Changing a minibinder against ribonuclease 3

The target was ribonuclease 3 from Cyanobacteriota, possibly a single domain of it: MIHPLNIKLLEAKQAIAISGFSRDDLLSLALTDLSTLQLPLVSEQERQTIVLQYRRLAFLGDRLLDAILADYLFTTHPELTNQDLDAWRQDVTCRESLTRFAVQLGLPGFCSSWNRPNRKPPEEEPGVYGEMFEALVAVIYLDGNRSFERVYRWVCDRFIQDAVELFEEAHESDEDFDGTITTRDYLDMIGLDGFSNYGWAPGDDDD

The starting design was a minibinder of 78 residues: FGNYKKLLRFFFIPLTPEEKEAVLELFDEAEAELEAEYKELLANAKSNADKYRIFKEYKFARAEVRLYKRVFKRRFFQ

The two are predicted to dock like this:
Amino acid sequence: MIHPLNIKLLEAKQAIAISGFSRDDLLSLALTDLSTLQLPLVSEQERQTIVLQYRRLAFLGDRLLDAILADYLFTTHPELTNQDLDAWRQDVTCRESLTRFAVQLGLPGFCSSWNRPNRKPPEEEPGVYGEMFEALVAVIYLDGNRSFERVYRWVCDRFIQDAVELFEEAHESDEDFDGTITTRDYLDMIGLDGFSNYGWAPGDDDD
Amino acid sequence: FGNYKKLLRFFFIPLTPEEKEAVLELFDEAEAELEAEYKELLANAKSNADKYRIFKEYKFARAEVRLYKRVFKRRFFQ
Repeated sequence: MIHPLNIKLLEAKQAIAISGFSRDDLLSLALTDLSTLQLPLVSEQERQTIVLQYRRLAFLGDRLLDAILADYLFTTHPELTNQDLDAWRQDVTCRESLTRFAVQLGLPGFCSSWNRPNRKPPEEEPGVYGEMFEALVAVIYLDGNRSFERVYRWVCDRFIQDAVELFEEAHESDEDFDGTITTRDYLDMIGLDGFSNYGWAPGDDDD
Repeated sequence: FGNYKKLLRFFFIPLTPEEKEAVLELFDEAEAELEAEYKELLANAKSNADKYRIFKEYKFARAEVRLYKRVFKRRFFQ
């Protein structure tokens, strides 16, 4: 497996904190910043092979995250409709949310591109770090011999519970709102669809 | 309401124990700055729709700052 310069594999293994983790080859691939793969470091054929392998990991991880979130919400939020579940899924597994998970782990600091003076902050590159998080999920799944339970626990205990709580806290009724209308009045004015999470905007015309 | 995101770099760089403590205080200061910005924006808002939009944006930012502080404590202080 190819190891780009300056991947901090030991620190990454410490951050993911999985006892008995052994697939260093896959972890190194998932931590690869594809923008660093250029001549003369690798040939074009080598680059295309690495990109293919990375994209396949991210594809698998994306599907696993959907299943993990669906499983989690099915159990913890039995009153949600399938439309509500899909709206929650979109919020929690969007590129911005996955980038938040990557930041929480410290992933940007483990790859070579973070140390460059020209590198954008992680929140400005959700396509990079969100995809890296997806690839990492696949790596944990494969390292566990395709154990869904192992990767489900790791993702939910570290990230999904916090993410759901974030969106719930952000959308709770707030008696501290001291405007001239109640939250109930405003929700009635804009036609909020029950307790679905954020996916709507307030109207401009409540004056 | 995004100034607290500059603190996210502290998840990626080596920190001494003293620097870790300082980062927790920076998160507290960031939350206080959010509240001050919220109050100023609310006082200058032109309509109730603007007030409600400002309120919702503040609530999300506050929740996110609090989440990042909790995660930082969990990761670096056990």

Every statement about binding here traces back to a prediction, with structures and outcomes alike computed rather than measured.

The first variant, F12Y, ranked higher than the starting design. In the binder's first helix, F12 had rested against target residues V103, G106, P108, W114 and P122. Tyrosine kept these contacts except for W114, while binder K5 lost its contact with target E123. Tyrosine retains a broad ring, suited to this largely nonpolar patch, and adds a hydroxyl, but no new contact in this model explained the gain. The variant became the template, the best design so far and the basis for further changes.

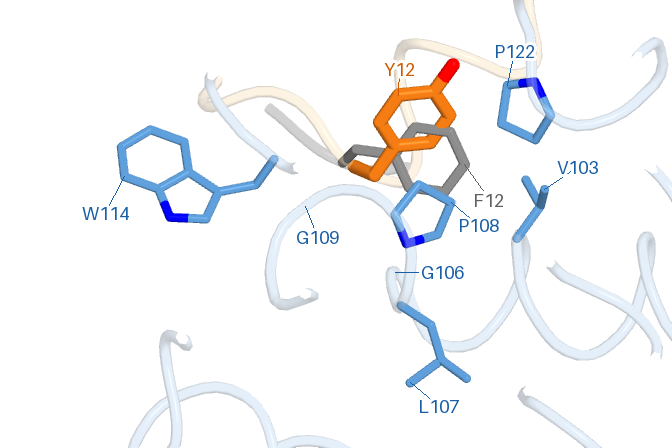
F12Y is shown with the old side chain in gray, the new one in orange, and target residues including V103, P108, W114 and P122 in blue. Throughout, dashed lines are the polar contacts of just the one model drawn; the text goes by what most predictions agree on, which may be fewer bonds.

With F11G, predicted binding was far weaker. The ring of binder F11, also in the first helix, had covered target V103 and Q104, whereas glycine only grazed V103. Binder Y12 lost target G106, and binder R75 lost a hydrogen bond to the backbone of target Q104. A new salt bridge between binder K59 and target D176 did not compensate. Removing the ring probably cost nonpolar packing, and glycine may also have loosened the helix. The template kept F11.

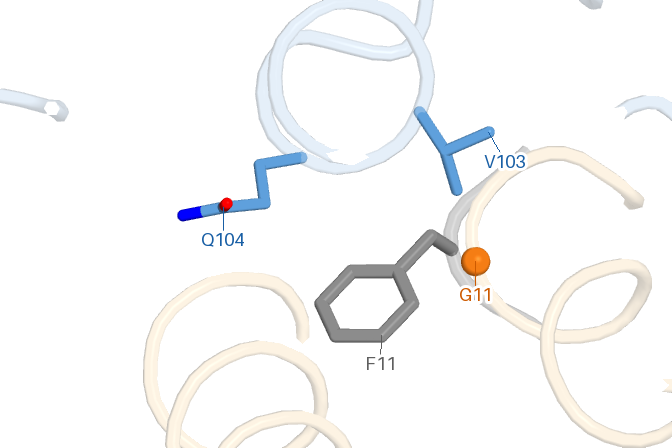
F11G is shown beside target V103 and Q104.

F1M+P14S came out ahead in the prediction. Both positions lay in binder loops, and neither made lasting contact with the target before or after. The contacts therefore left the gain unexplained, and because the changes came together, neither could be credited alone. Both joined F12Y in the template.

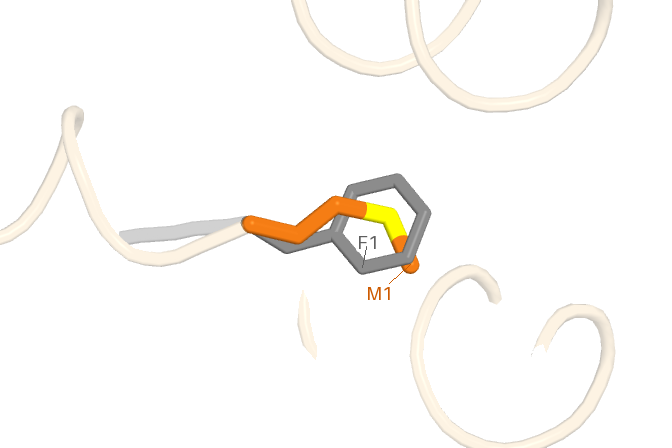
F1M is shown with no target residue near enough to draw.

D50E+R75P, both in the third helix, ranked about level with the template. Binder position 50 did not engage the target with either acid. Binder R75 had formed hydrogen bonds to the backbone of target Q104 and L105, which proline gave up. Meanwhile, binder K5, Y12 and F76 gained contacts with target E123, G109 and R158, respectively. Either those hydrogen bonds mattered little or other shifts offset their loss. Neither change was kept.

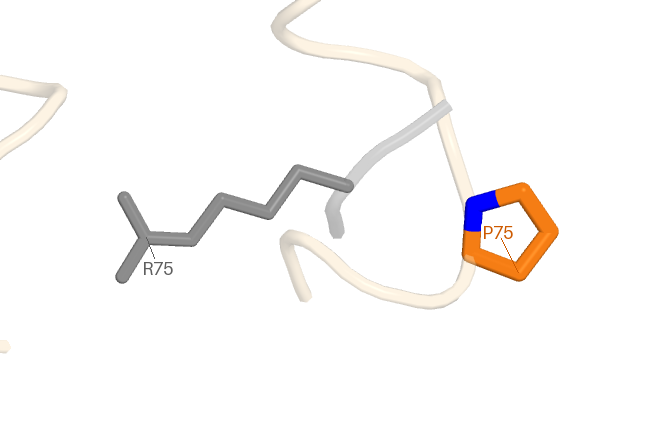
R75P is shown with the old binder superimposed on the new pose and no target residue within drawing range.

L42M left predicted affinity essentially unchanged. This position in the binder's second helix had no consistent contact with the target as leucine or methionine, so exchanging similar nonpolar side chains probably disturbed little. The template retained L42.

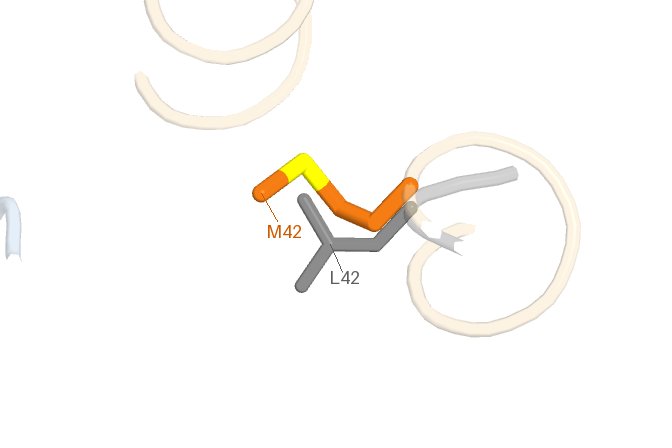
L42M is shown with no target residue close enough to include.

K56R also made little difference to the ranking. From the third helix, binder K56 had formed a salt bridge with target D174. Arginine preserved the bridge and also lay against that aspartate. Either positive side chain seemed to suit the site, and the change was not adopted.

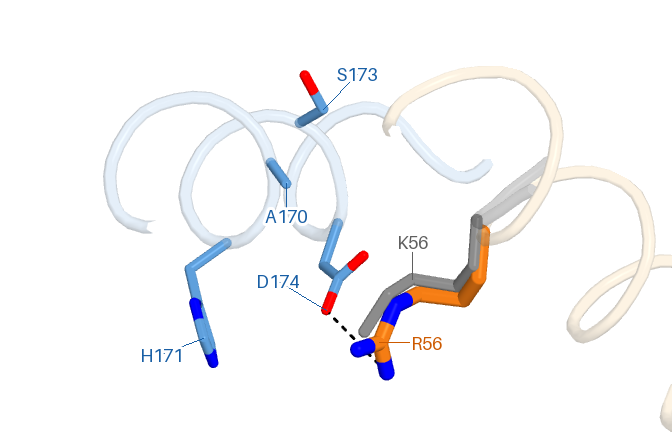
K56R is shown with target A170, H171, S173 and D174.

For Y52F, predicted binding was about as strong as before. Binder Y52, in the third helix, had made a hydrogen bond to target D174 and leaned against D174, F177, I181 and M189. Phenylalanine, lacking the hydroxyl, let go of D174 but kept the nonpolar neighbors. This suggested that the hydrogen bond was dispensable, as can happen when water offers an equally good partner. Y52 stayed.

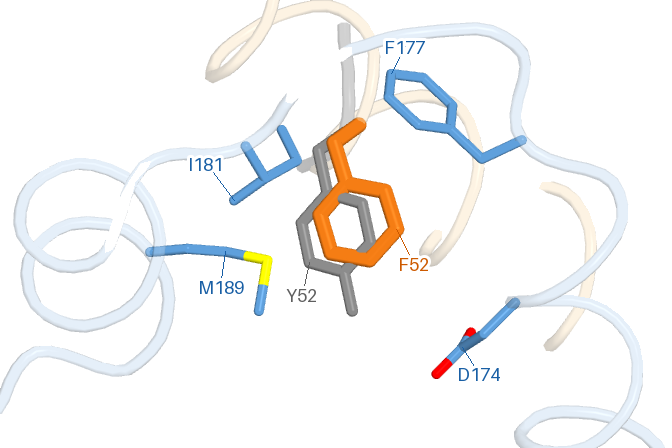
Y52F is shown among target D174, F177, I181 and M189.

Y12H came out behind in the prediction. In the current template, binder Y12 touched target V103, G106, P108, W114 and P122 and now also formed a hydrogen bond to E123. Histidine reached only target G106 and G109, although binder K5 regained E123. Its smaller, more polar ring probably covered the patch less well than either phenylalanine or tyrosine. The template kept Y12.

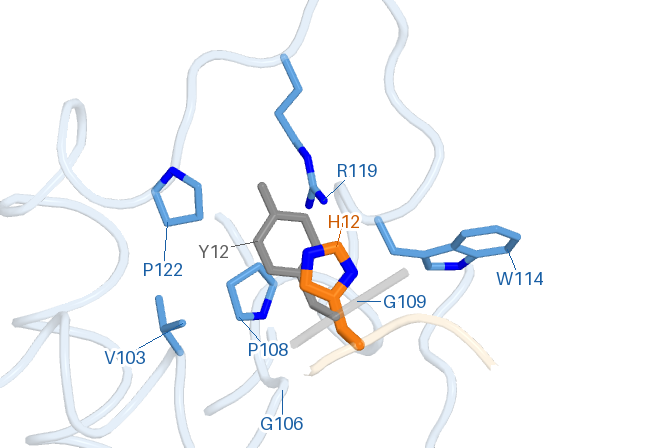
Y12H is shown with target residues including V103, G106, P108, G109 and W114.

Predicted affinity increased with L26E. Neither side chain at this position in the binder's second helix held a contact with the target, though binder L67 newly settled against target R100. An indirect effect on the binder's shape or charge was possible, but the contacts did not establish a cause. L26E was carried forward with F1M, F12Y and P14S.

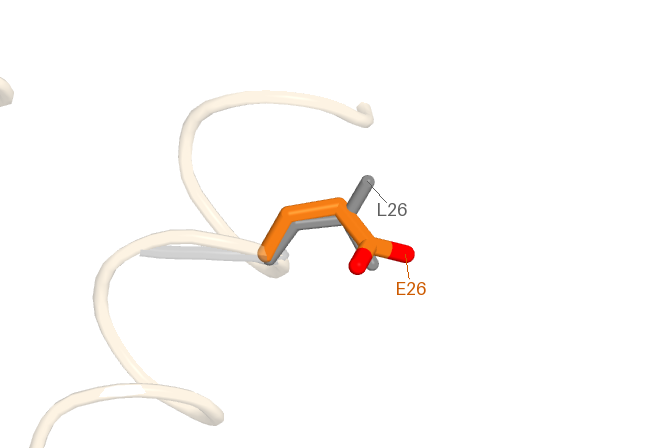
L26E is shown with the old binder overlaid on the new pose and no target residue near enough to draw.

R9Y ranked far lower than the new template. Binder R9, in the first helix, had only brushed target E123, and tyrosine found no stable partner. Nearby, binder L8 lost target E123, and binder Y12 lost both target W114 and its hydrogen bond to E123. The arginine's positive charge may have helped hold this helix beside the acidic loop, although so faint a contact did not fully explain so large a drop. R9 was retained.

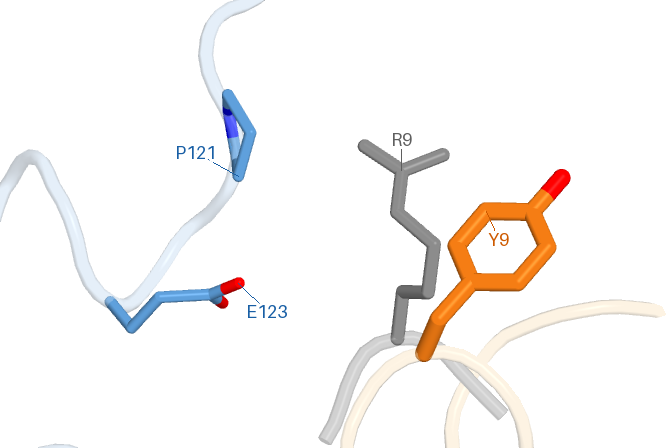
R9Y is shown near target P121 and E123.

L42I came out roughly even in the prediction. Like leucine and methionine, isoleucine at this binder position formed no persistent contact with the target. Binder L67 lost target R100 at no evident cost, a reason for caution in crediting that contact for the gain with L26E. The template stayed as it was.

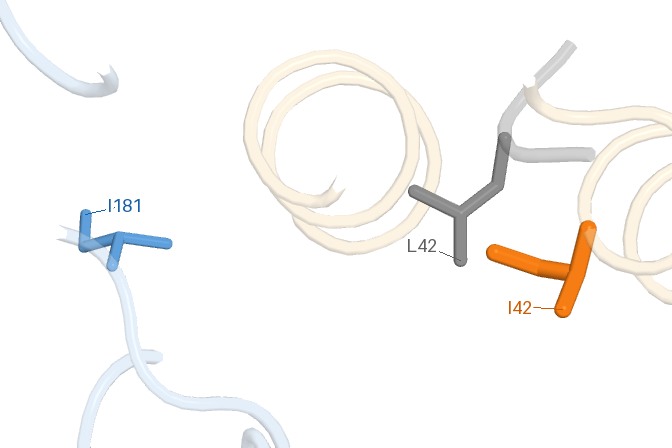
L42I is shown with target I181.

F11S sharply decreased predicted affinity. Serine barely reached target V103, where phenylalanine had covered V103 and Q104. Binder Y12 also lost target V103, W114 and its hydrogen bond to E123, and new contacts from binder Y12 to target R119 and binder K5 to target E123 did not make up the difference. Since serine and glycine both fared so poorly, the missing ring was a likelier cause than glycine's flexibility alone. F11 remained in place.

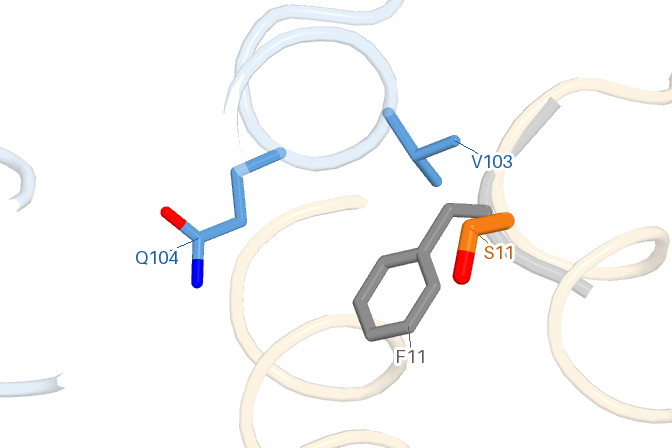
F11S is shown next to target V103 and Q104.

With F55M, the ranking held about steady. Binder F55, in the third helix, had lain across target S173, D174, D176 and F177, and methionine kept only S173 and F177. A flexible nonpolar side chain that still reached F177 appeared sufficient here. The change was not carried forward.

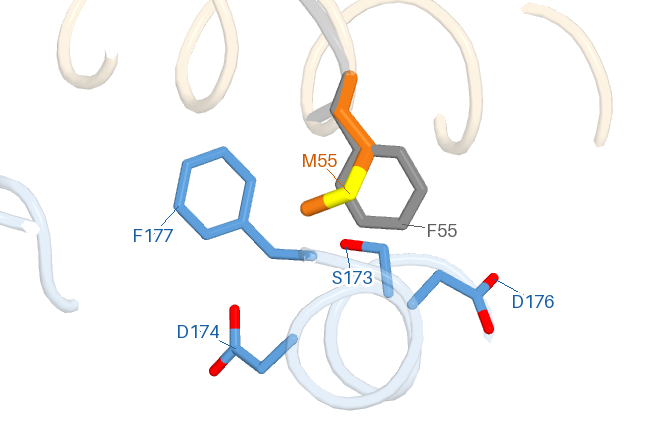
F55M is shown with target S173, D174, D176 and F177, with the old binder superimposed on the new pose.

S47P left predicted binding much the same. This binder loop position made no regular contact with the target in either form. Binder L8 nevertheless lost target E123, and binder Y12 lost target W114 and its hydrogen bond to E123. The same losses had accompanied R9Y, so they were unlikely to explain that variant's large drop by themselves. The template kept S47.

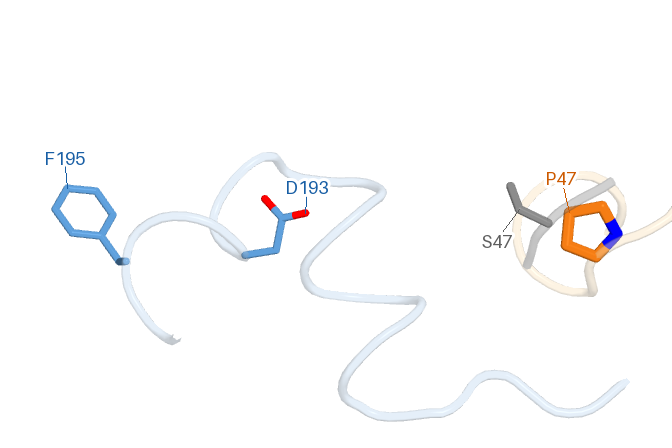
S47P is shown with target D193 and F195.

Predicted binding was weaker with Y68Q. In the third helix, binder Y68 had rested against target R100, whereas glutamine only skimmed Q104. Binder L67 also lost target R100, and binder Y12 and I13 lost target W114. An aromatic ring offers a broad surface for an arginine to lie along, which glutamine probably could not replace. Y68 was retained.

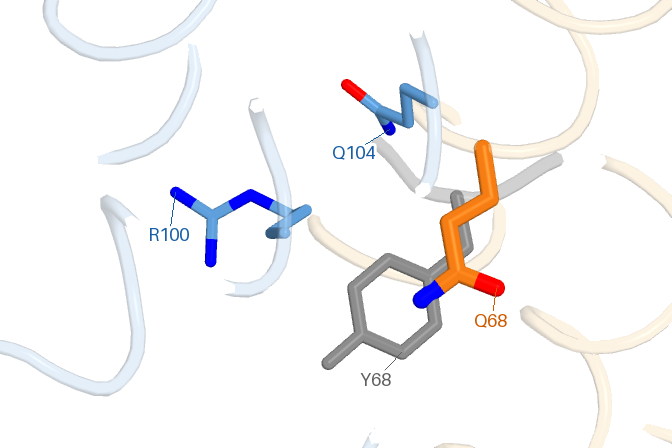
Y68Q is shown beside target R100 and Q104.

L67E ranked about the same as the template. Binder L67, in the third helix, had touched target R100, D162 and L166. Glutamate kept L166 and formed a salt bridge with R100 and a hydrogen bond to Q104, but placed its negative charge near D162. Elsewhere, binder L8 gained target Q104 and binder A63 gained target L166 and A170, while binder Y12 and I13 lost target W114 and binder F60 lost target F167. The attractions may have been balanced by the repulsion and lost packing. The change was not kept.

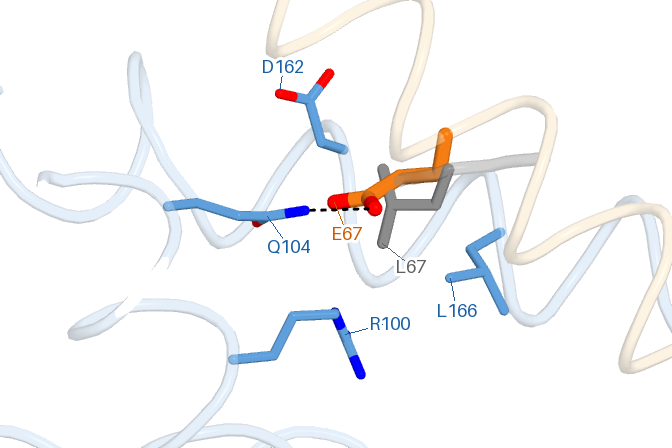
L67E is shown among target R100, Q104, D162 and L166.

The best design overall carried F1M+F12Y+P14S+L26E, ranked far higher than the start, and had a confidently predicted interface. Its sequence was: MGNYKKLLRFFYISLTPEEKEAVLEEFDEAEAELEAEYKELLANAKSNADKYRIFKEYKFARAEVRLYKRVFKRRFFQ

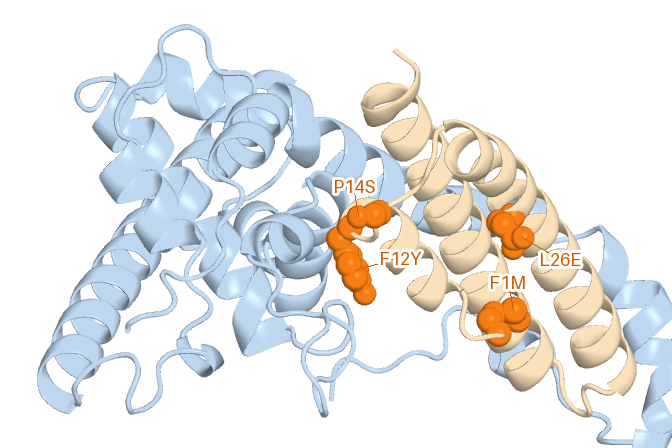
The whole final complex is shown with the target in pale blue, the binder in pale orange, and side chains that differ from the start as orange spheres.

The predictions favored large aromatic side chains on the binder's first helix: phenylalanine at 11 against target V103 and Q104, and tyrosine at 12 over target V103, G106, P108 and P122. They also favored arginine over tyrosine at binder position 9, near target E123, and tyrosine over glutamine at binder position 68, against target R100. Away from the interface, they preferred L26E and the pair F1M+P14S, for reasons the contacts left open.

Elsewhere, the binder's third helix was more tolerant. The predictions accepted either aromatic ring at 52 and phenylalanine or methionine at 55 against target F177, either positive side chain at 56 beside target D174, and leucine or glutamate at 67. Binder F60 lay against target L166, F167 and A170, and binder E64 and R74 formed salt bridges with target R100 and D162, respectively, but no variant tested their importance. The changes to avoid, according to the predictions, were above all a tiny residue at binder position 11 or tyrosine at 9, followed by smaller, more polar replacements for the tyrosines at 12 and 68.